Mutating an antibody against a lipoyl-binding domain

The target is a lipoyl-binding domain-containing protein from Pirellulaceae: MPHVPLLLADLDLGDIPVLACSWLADQGSRVVEGDRLLEVVAGEVSVDLAAPASGRLVQRCVGPEEPLAIGQVLAVILTGDELS

The starting antibody Fv, with heavy (HC) and light (LC) chains each numbered sequentially: VH: EVQLQESGPSLVKPSQTLSLTCSVTGDSVTNNRWSWIRKFPGNKLEYMGYILPSGALVYHPSLKSRISITRDTSKNQYYLQLNSVTTEDTATYYCASDNSFVWGAGTTVTVSS VL: DIVLTQSPATLSVTPGDSVSLSCRASQSVEDDLHWYQQKSHESPRLLIKYATTRGSGIPSRFSGSGSGTDFTLSINSVETEDFGMYFCQQTYKAISTFGGGTKLEIK

All structures and outcomes here are computed predictions, not experimental measurements.

Is there any binding benefit from HC L52V/Y59K? None: the pair is predicted to be a serious liability. In CDR-H2, HC Leu52 rests against target Leu11, a contact the shorter valine gives up. HC Tyr59 leans on and hydrogen-bonds to target Arg36. Lysine instead finds a salt bridge to target Asp48 and a backbone bond to Ser46, but brings a like charge near Arg36. Either the lost packing or the repulsion could be responsible.

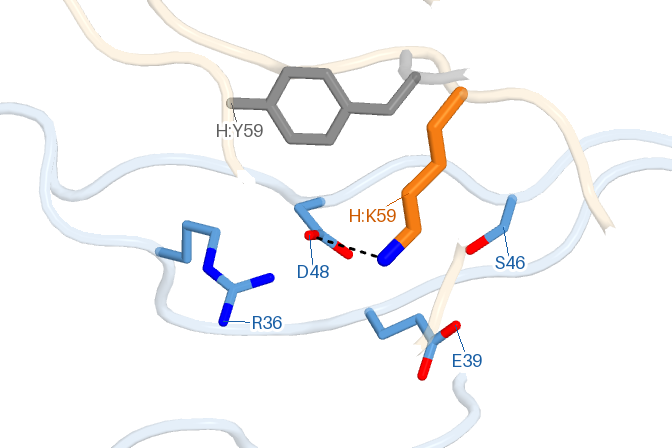
HC Y59K beside target Arg36, Glu39, Ser46 and Asp48, with the old side chain gray, the new one orange and target residues blue. Here and below, any dashes link polar atoms that lie close in one sampled model; the discussion ignores those that don't recur across predictions.

Say we engineer HC L52I/Y59V into the binder. Gain, loss, or no real change in binding? A large predicted loss. This step alters the same residues that meet target Leu11 and Arg36. The variant cannot be placed reliably on the target, so there are no new contacts to explain the result.

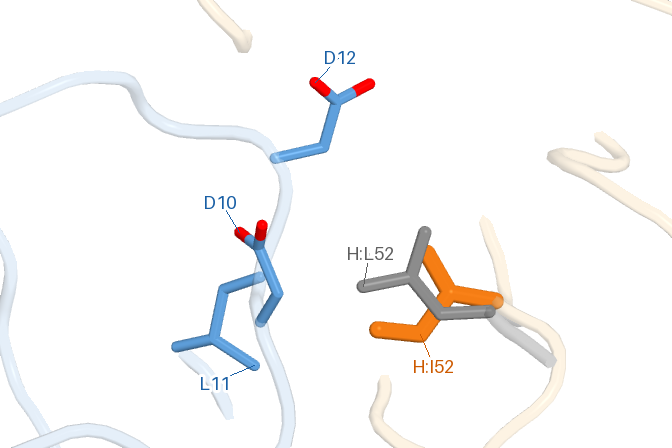
HC L52I near target Asp10, Leu11 and Asp12.

Gain, loss or no change from HC V58L/Y59F? Essentially no predicted change, so the parent sequence stays. HC Val58 touches target Val45 and Val47, while leucine keeps only Val45. HC Phe59 still lies against target Arg36 without tyrosine's hydrogen bond, which suggests that the ring matters more than its hydroxyl.

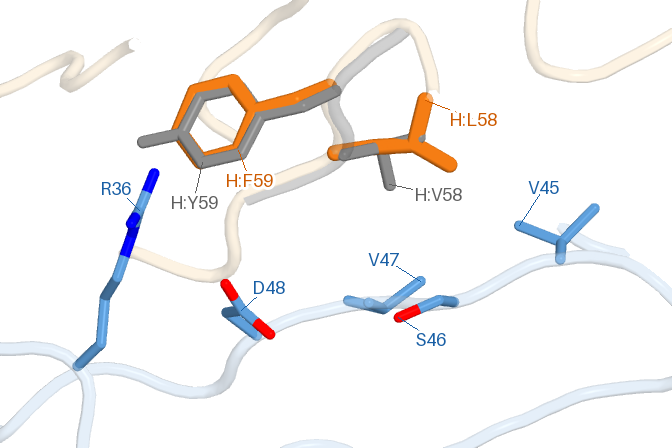
HC V58L/Y59F with target Arg36 and Val45 through Asp48.

Does HC S54N/LC A94L reduce how well the binder holds onto the target? Yes, the modelled hold is greatly reduced. In the parent sequence, HC Ser54 in CDR-H2 grazes target Ala9, and LC Ala94 in CDR-L3 sits against target Val45. Both replacements are bulkier, but no dependable complex emerges, and this step cannot separate their effects.

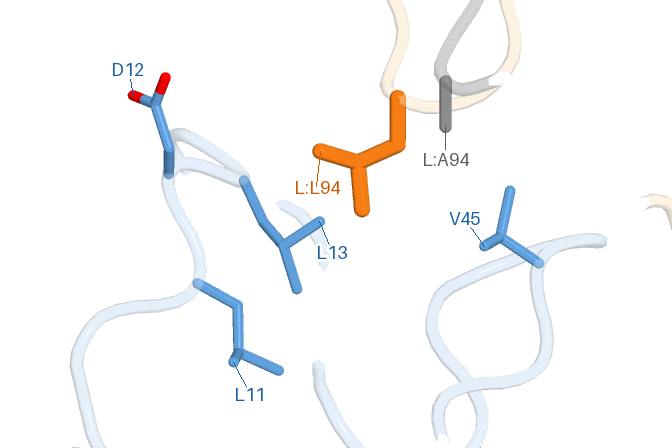
LC A94L with target Leu11, Asp12, Leu13 and Val45.

Does the HC N31S variant lose affinity for the target? No, predicted affinity is roughly preserved. Neither asparagine nor serine makes a lasting target contact from this CDR-H1 position, which probably explains the indifference. The mutation is not kept.

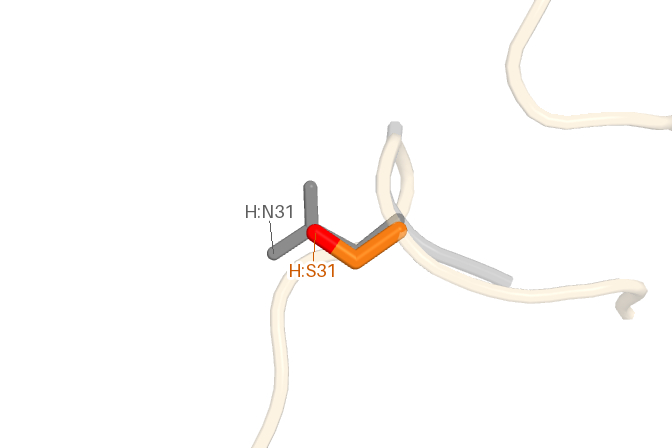
HC N31S, with no target residue close enough to draw.

Is there any binding benefit from HC S54N alone? None: it is a major predicted liability. It could therefore account for the earlier loss without LC A94L, whose effect remains unknown. Asparagine may fit the loop poorly near target Ala9, but serine's faint contact and the variant's uncertain placement leave the cause open.

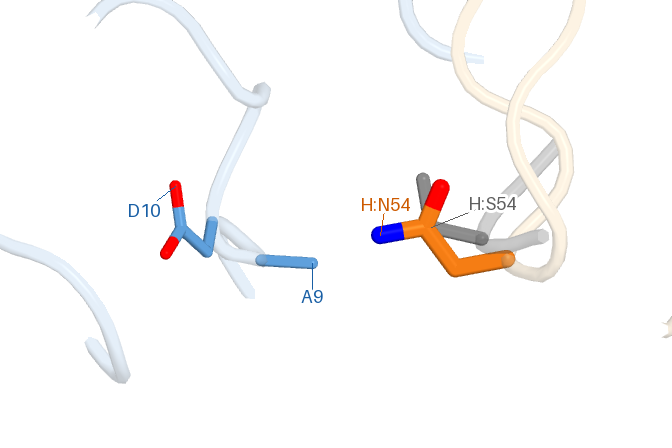
HC S54N near target Ala9 and Asp10.

Say we introduce HC A56G/Y59S. Does binding gain, lose or stay level? It loses, by prediction. HC Ala56 in CDR-H2 brushes target Leu11, Val47, Asp48 and Leu49, whereas glycine only skims Asp48. HC Ser59 gives up tyrosine's contacts with target Arg36. A new hydrogen bond from HC Arg33 to the backbone of target Asp12 apparently cannot repay the trimming of these side chains.

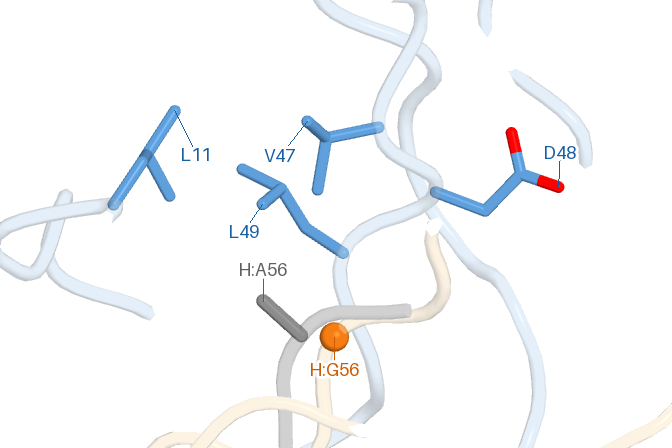
HC A56G with target Leu11, Val47, Asp48 and Leu49.

Gain, loss or no change from HC L57M/LC A94G? A predicted gain, and this becomes the parent sequence. In CDR-H2, HC Met57 keeps leucine's backbone bond to target Asp48 and lays its flexible side chain against Arg36 and Asp48. LC Gly94 trades packing on target Val45 for a backbone bond to Leu13, perhaps because glycine allows a closer approach.

The surroundings shift too. HC Tyr50 now hydrogen-bonds to the backbone of target Leu11 and Asp12, and HC Arg33 presses against Asp12. Meanwhile HC Val58 leaves target Val45, HC Tyr59 stops packing against target Arg36, and HC Lys64 loses its bond to target Ser46. Neither mutation can take the credit alone.

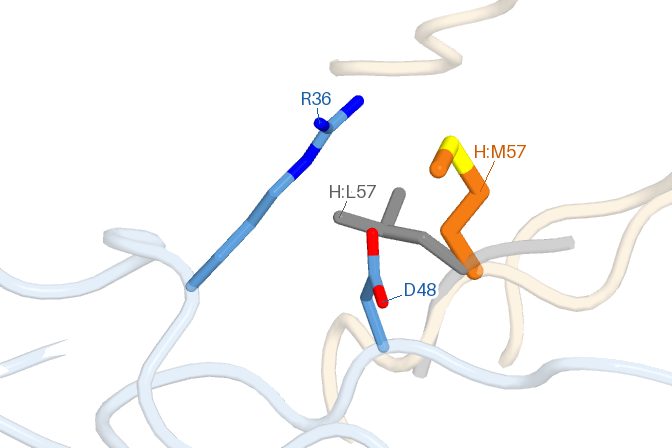
HC L57M beside target Arg36 and Asp48.

Does HC Y50R loosen the binder's hold? Yes, the hold is expected to weaken. HC Tyr50 in CDR-H2 bonds to the backbone of target Leu11 and Asp12 and rests against Asp12. Arginine keeps only the bond to Asp12, and HC Val58 loses contact with target Leu13. Even beside an acidic residue, tyrosine's shape seems more useful than a positive charge.

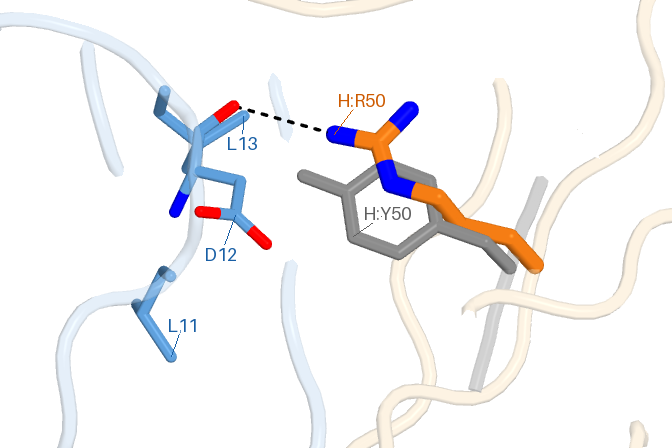
HC Y50R with target Leu11, Asp12 and Leu13.

Does the HC V58S variant lose affinity? Yes, predicted affinity falls sharply. In the parent sequence, HC Val58 nestles against target Leu13 and Val47. Serine exchanges that packing for a hydrogen bond to the backbone of target Ser46, and HC Tyr50 lets go of target Asp12. A small polar group appears to be a poor substitute in this hydrophobic patch.

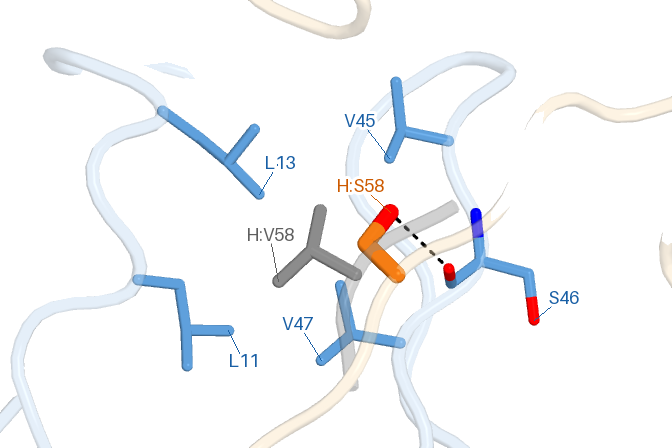
HC V58S with target Leu11, Leu13, Val45, Ser46 and Val47.

Any binding benefit from HC A56I/LC I95V? None: the computed penalty is large. In the parent sequence, HC Ala56 sits against target Leu49, and LC Ile95 in CDR-L3 against target Val45. The first mutation might crowd its site and the second might fall short of its partner, but without a trustworthy structure both ideas are guesses.

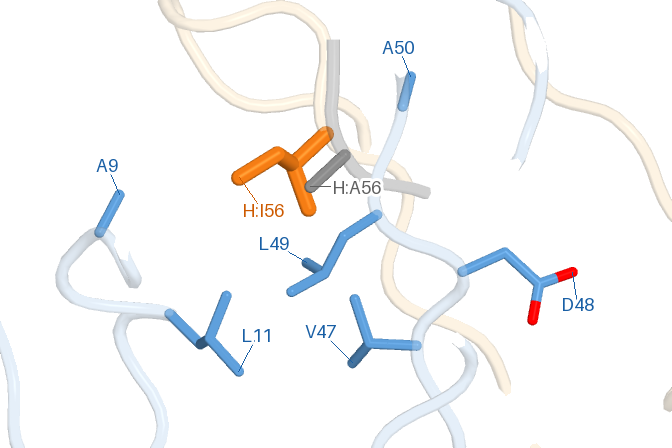
HC A56I with target Ala9, Leu11 and Val47 through Ala50.

Say we build in HC L52P/LC I95L. Gain, loss, or no real change? A large predicted loss. LC Leu95 preserves the contact with target Val45, but HC Pro52 no longer reaches target Leu11, and HC Tyr50 disengages from target Asp12. Proline, which also constrains the backbone, is the likelier cause, though this step does not isolate it.

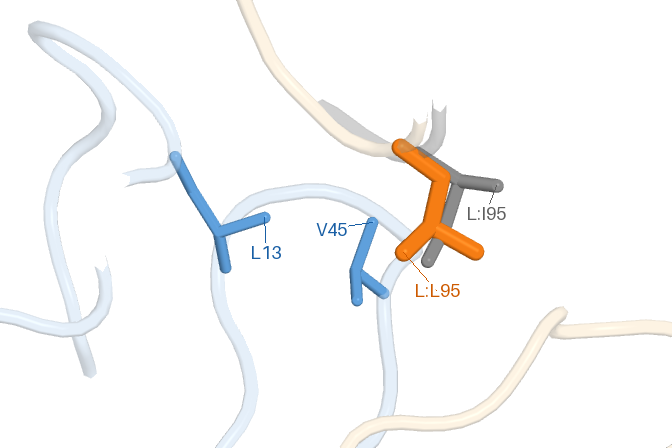
LC I95L beside target Leu13 and Val45.

Gain, loss or no change from HC G55Y? A predicted gain, and the mutation joins the parent sequence. HC Gly55 in CDR-H2 hardly reaches target Ala50. Tyrosine spreads over target Glu33, Gly34 and Ala50 and adds a backbone bond to Ala50. Covering this extra surface seems to outweigh losing HC Arg33's packing against target Asp12 and HC Ser68's hydrogen bond to target Arg36.

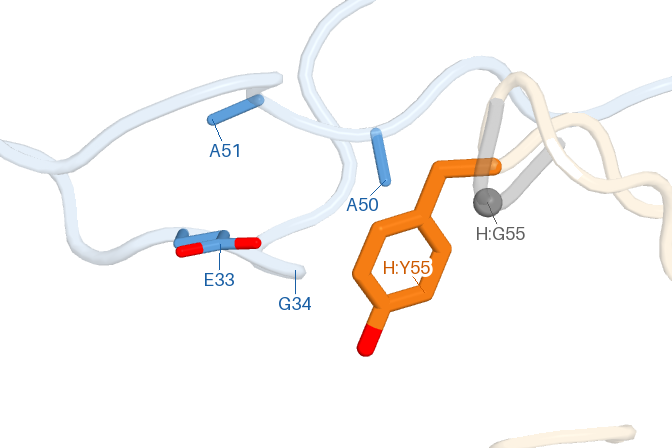
HC G55Y with target Glu33, Gly34, Ala50 and Ala51.

Does HC Y50I/Y55N reduce the binder's hold on the target? Yes, the modelled hold is much weaker. HC Ile50 lacks tyrosine's hydroxyl and reach, and no longer engages target Leu11 or Asp12. HC Asn55 still touches target Ala50, but forfeits the backbone bond and the contacts with Glu33 and Gly34. HC Val58 and LC Ile95 also part from target Leu13 and Val45, respectively, suggesting a wider loosening.

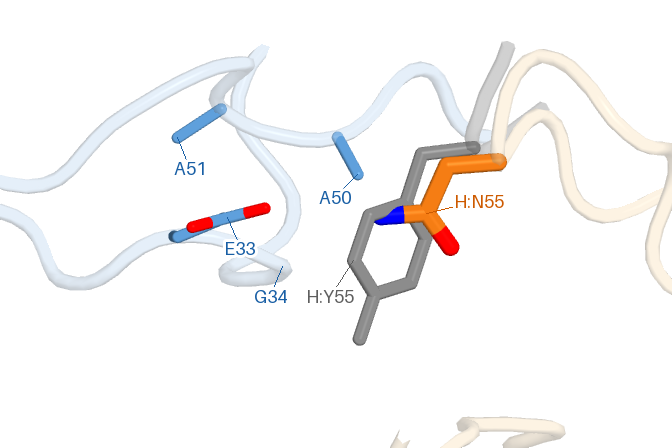
HC Y55N with target Glu33, Gly34, Ala50 and Ala51.

Does the HC L52F/A56T variant lose affinity? Yes, a great deal of predicted affinity is lost. HC Phe52 keeps the contact with target Leu11 and adds Asp12, while HC Thr56 presses on target Leu49, which alanine only grazes in the parent sequence. HC Lys64 even gains a salt bridge to target Glu39. However, HC Tyr50 loses its bond and packing with target Asp12, so the added bulk may displace a more valuable interaction.

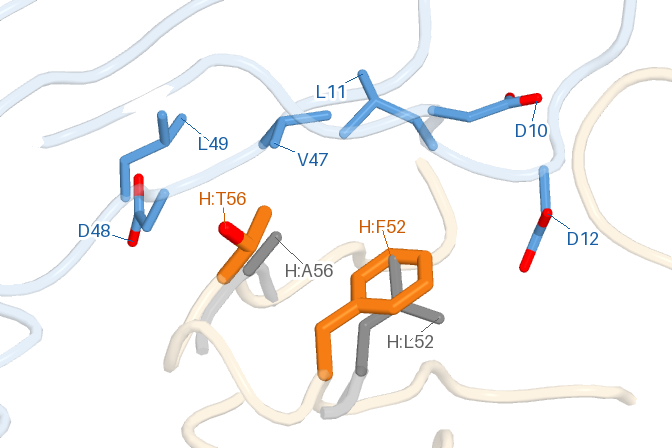
HC L52F/A56T with target Asp10 through Asp12 and Val47 through Leu49.

The best design carries HC G55Y/L57M and LC A94G, and is predicted to bind far better than the start: VH: EVQLQESGPSLVKPSQTLSLTCSVTGDSVTNNRWSWIRKFPGNKLEYMGYILPSYAMVYHPSLKSRISITRDTSKNQYYLQLNSVTTEDTATYYCASDNSFVWGAGTTVTVSS VL: DIVLTQSPATLSVTPGDSVSLSCRASQSVEDDLHWYQQKSHESPRLLIKYATTRGSGIPSRFSGSGSGTDFTLSINSVETEDFGMYFCQQTYKGISTFGGGTKLEIK

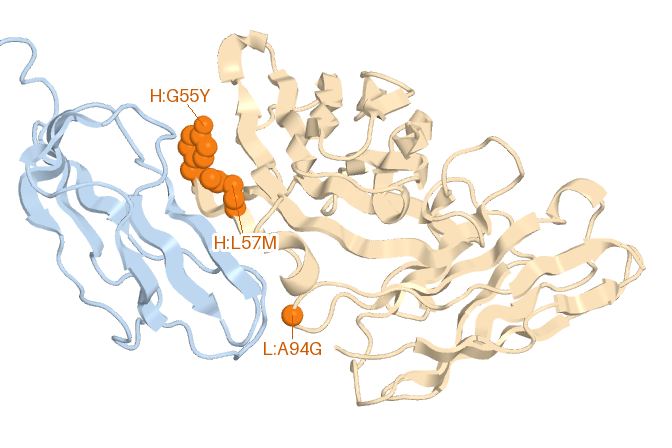
The whole final complex, with the target pale blue, the binder pale orange and the changes HC G55Y/L57M and LC A94G as orange spheres.

For this target, the predictions favor a CDR-H2 that pairs with its strand backbone to backbone: HC Tyr55, Met57 and Tyr59 with target Ala50, Asp48 and Ser46, respectively. Tyrosine at HC 55 also covers target Glu33 and Gly34, and an aromatic ring looks safest at HC 59. The target loop from Leu11 to Leu13 is held by HC Tyr50, a salt bridge from HC Arg33, and the backbone of LC Gly94, whose benefit is seen only together with HC Met57. Hydrophobic side chains complete the fit: HC Leu52 on target Leu11, HC Val58 on target Leu13 and Val47, and LC Ile95 on target Val45.

The predictions disfavor arginine at HC 50, asparagine at HC 54 and serine at HC 58. Replacing HC Leu52 or Ala56 also looks risky, although that evidence comes only from paired mutations. New polar contacts are not expected to pay when they come at the cost of the hydrophobic packing or HC Tyr50's grip on the target loop.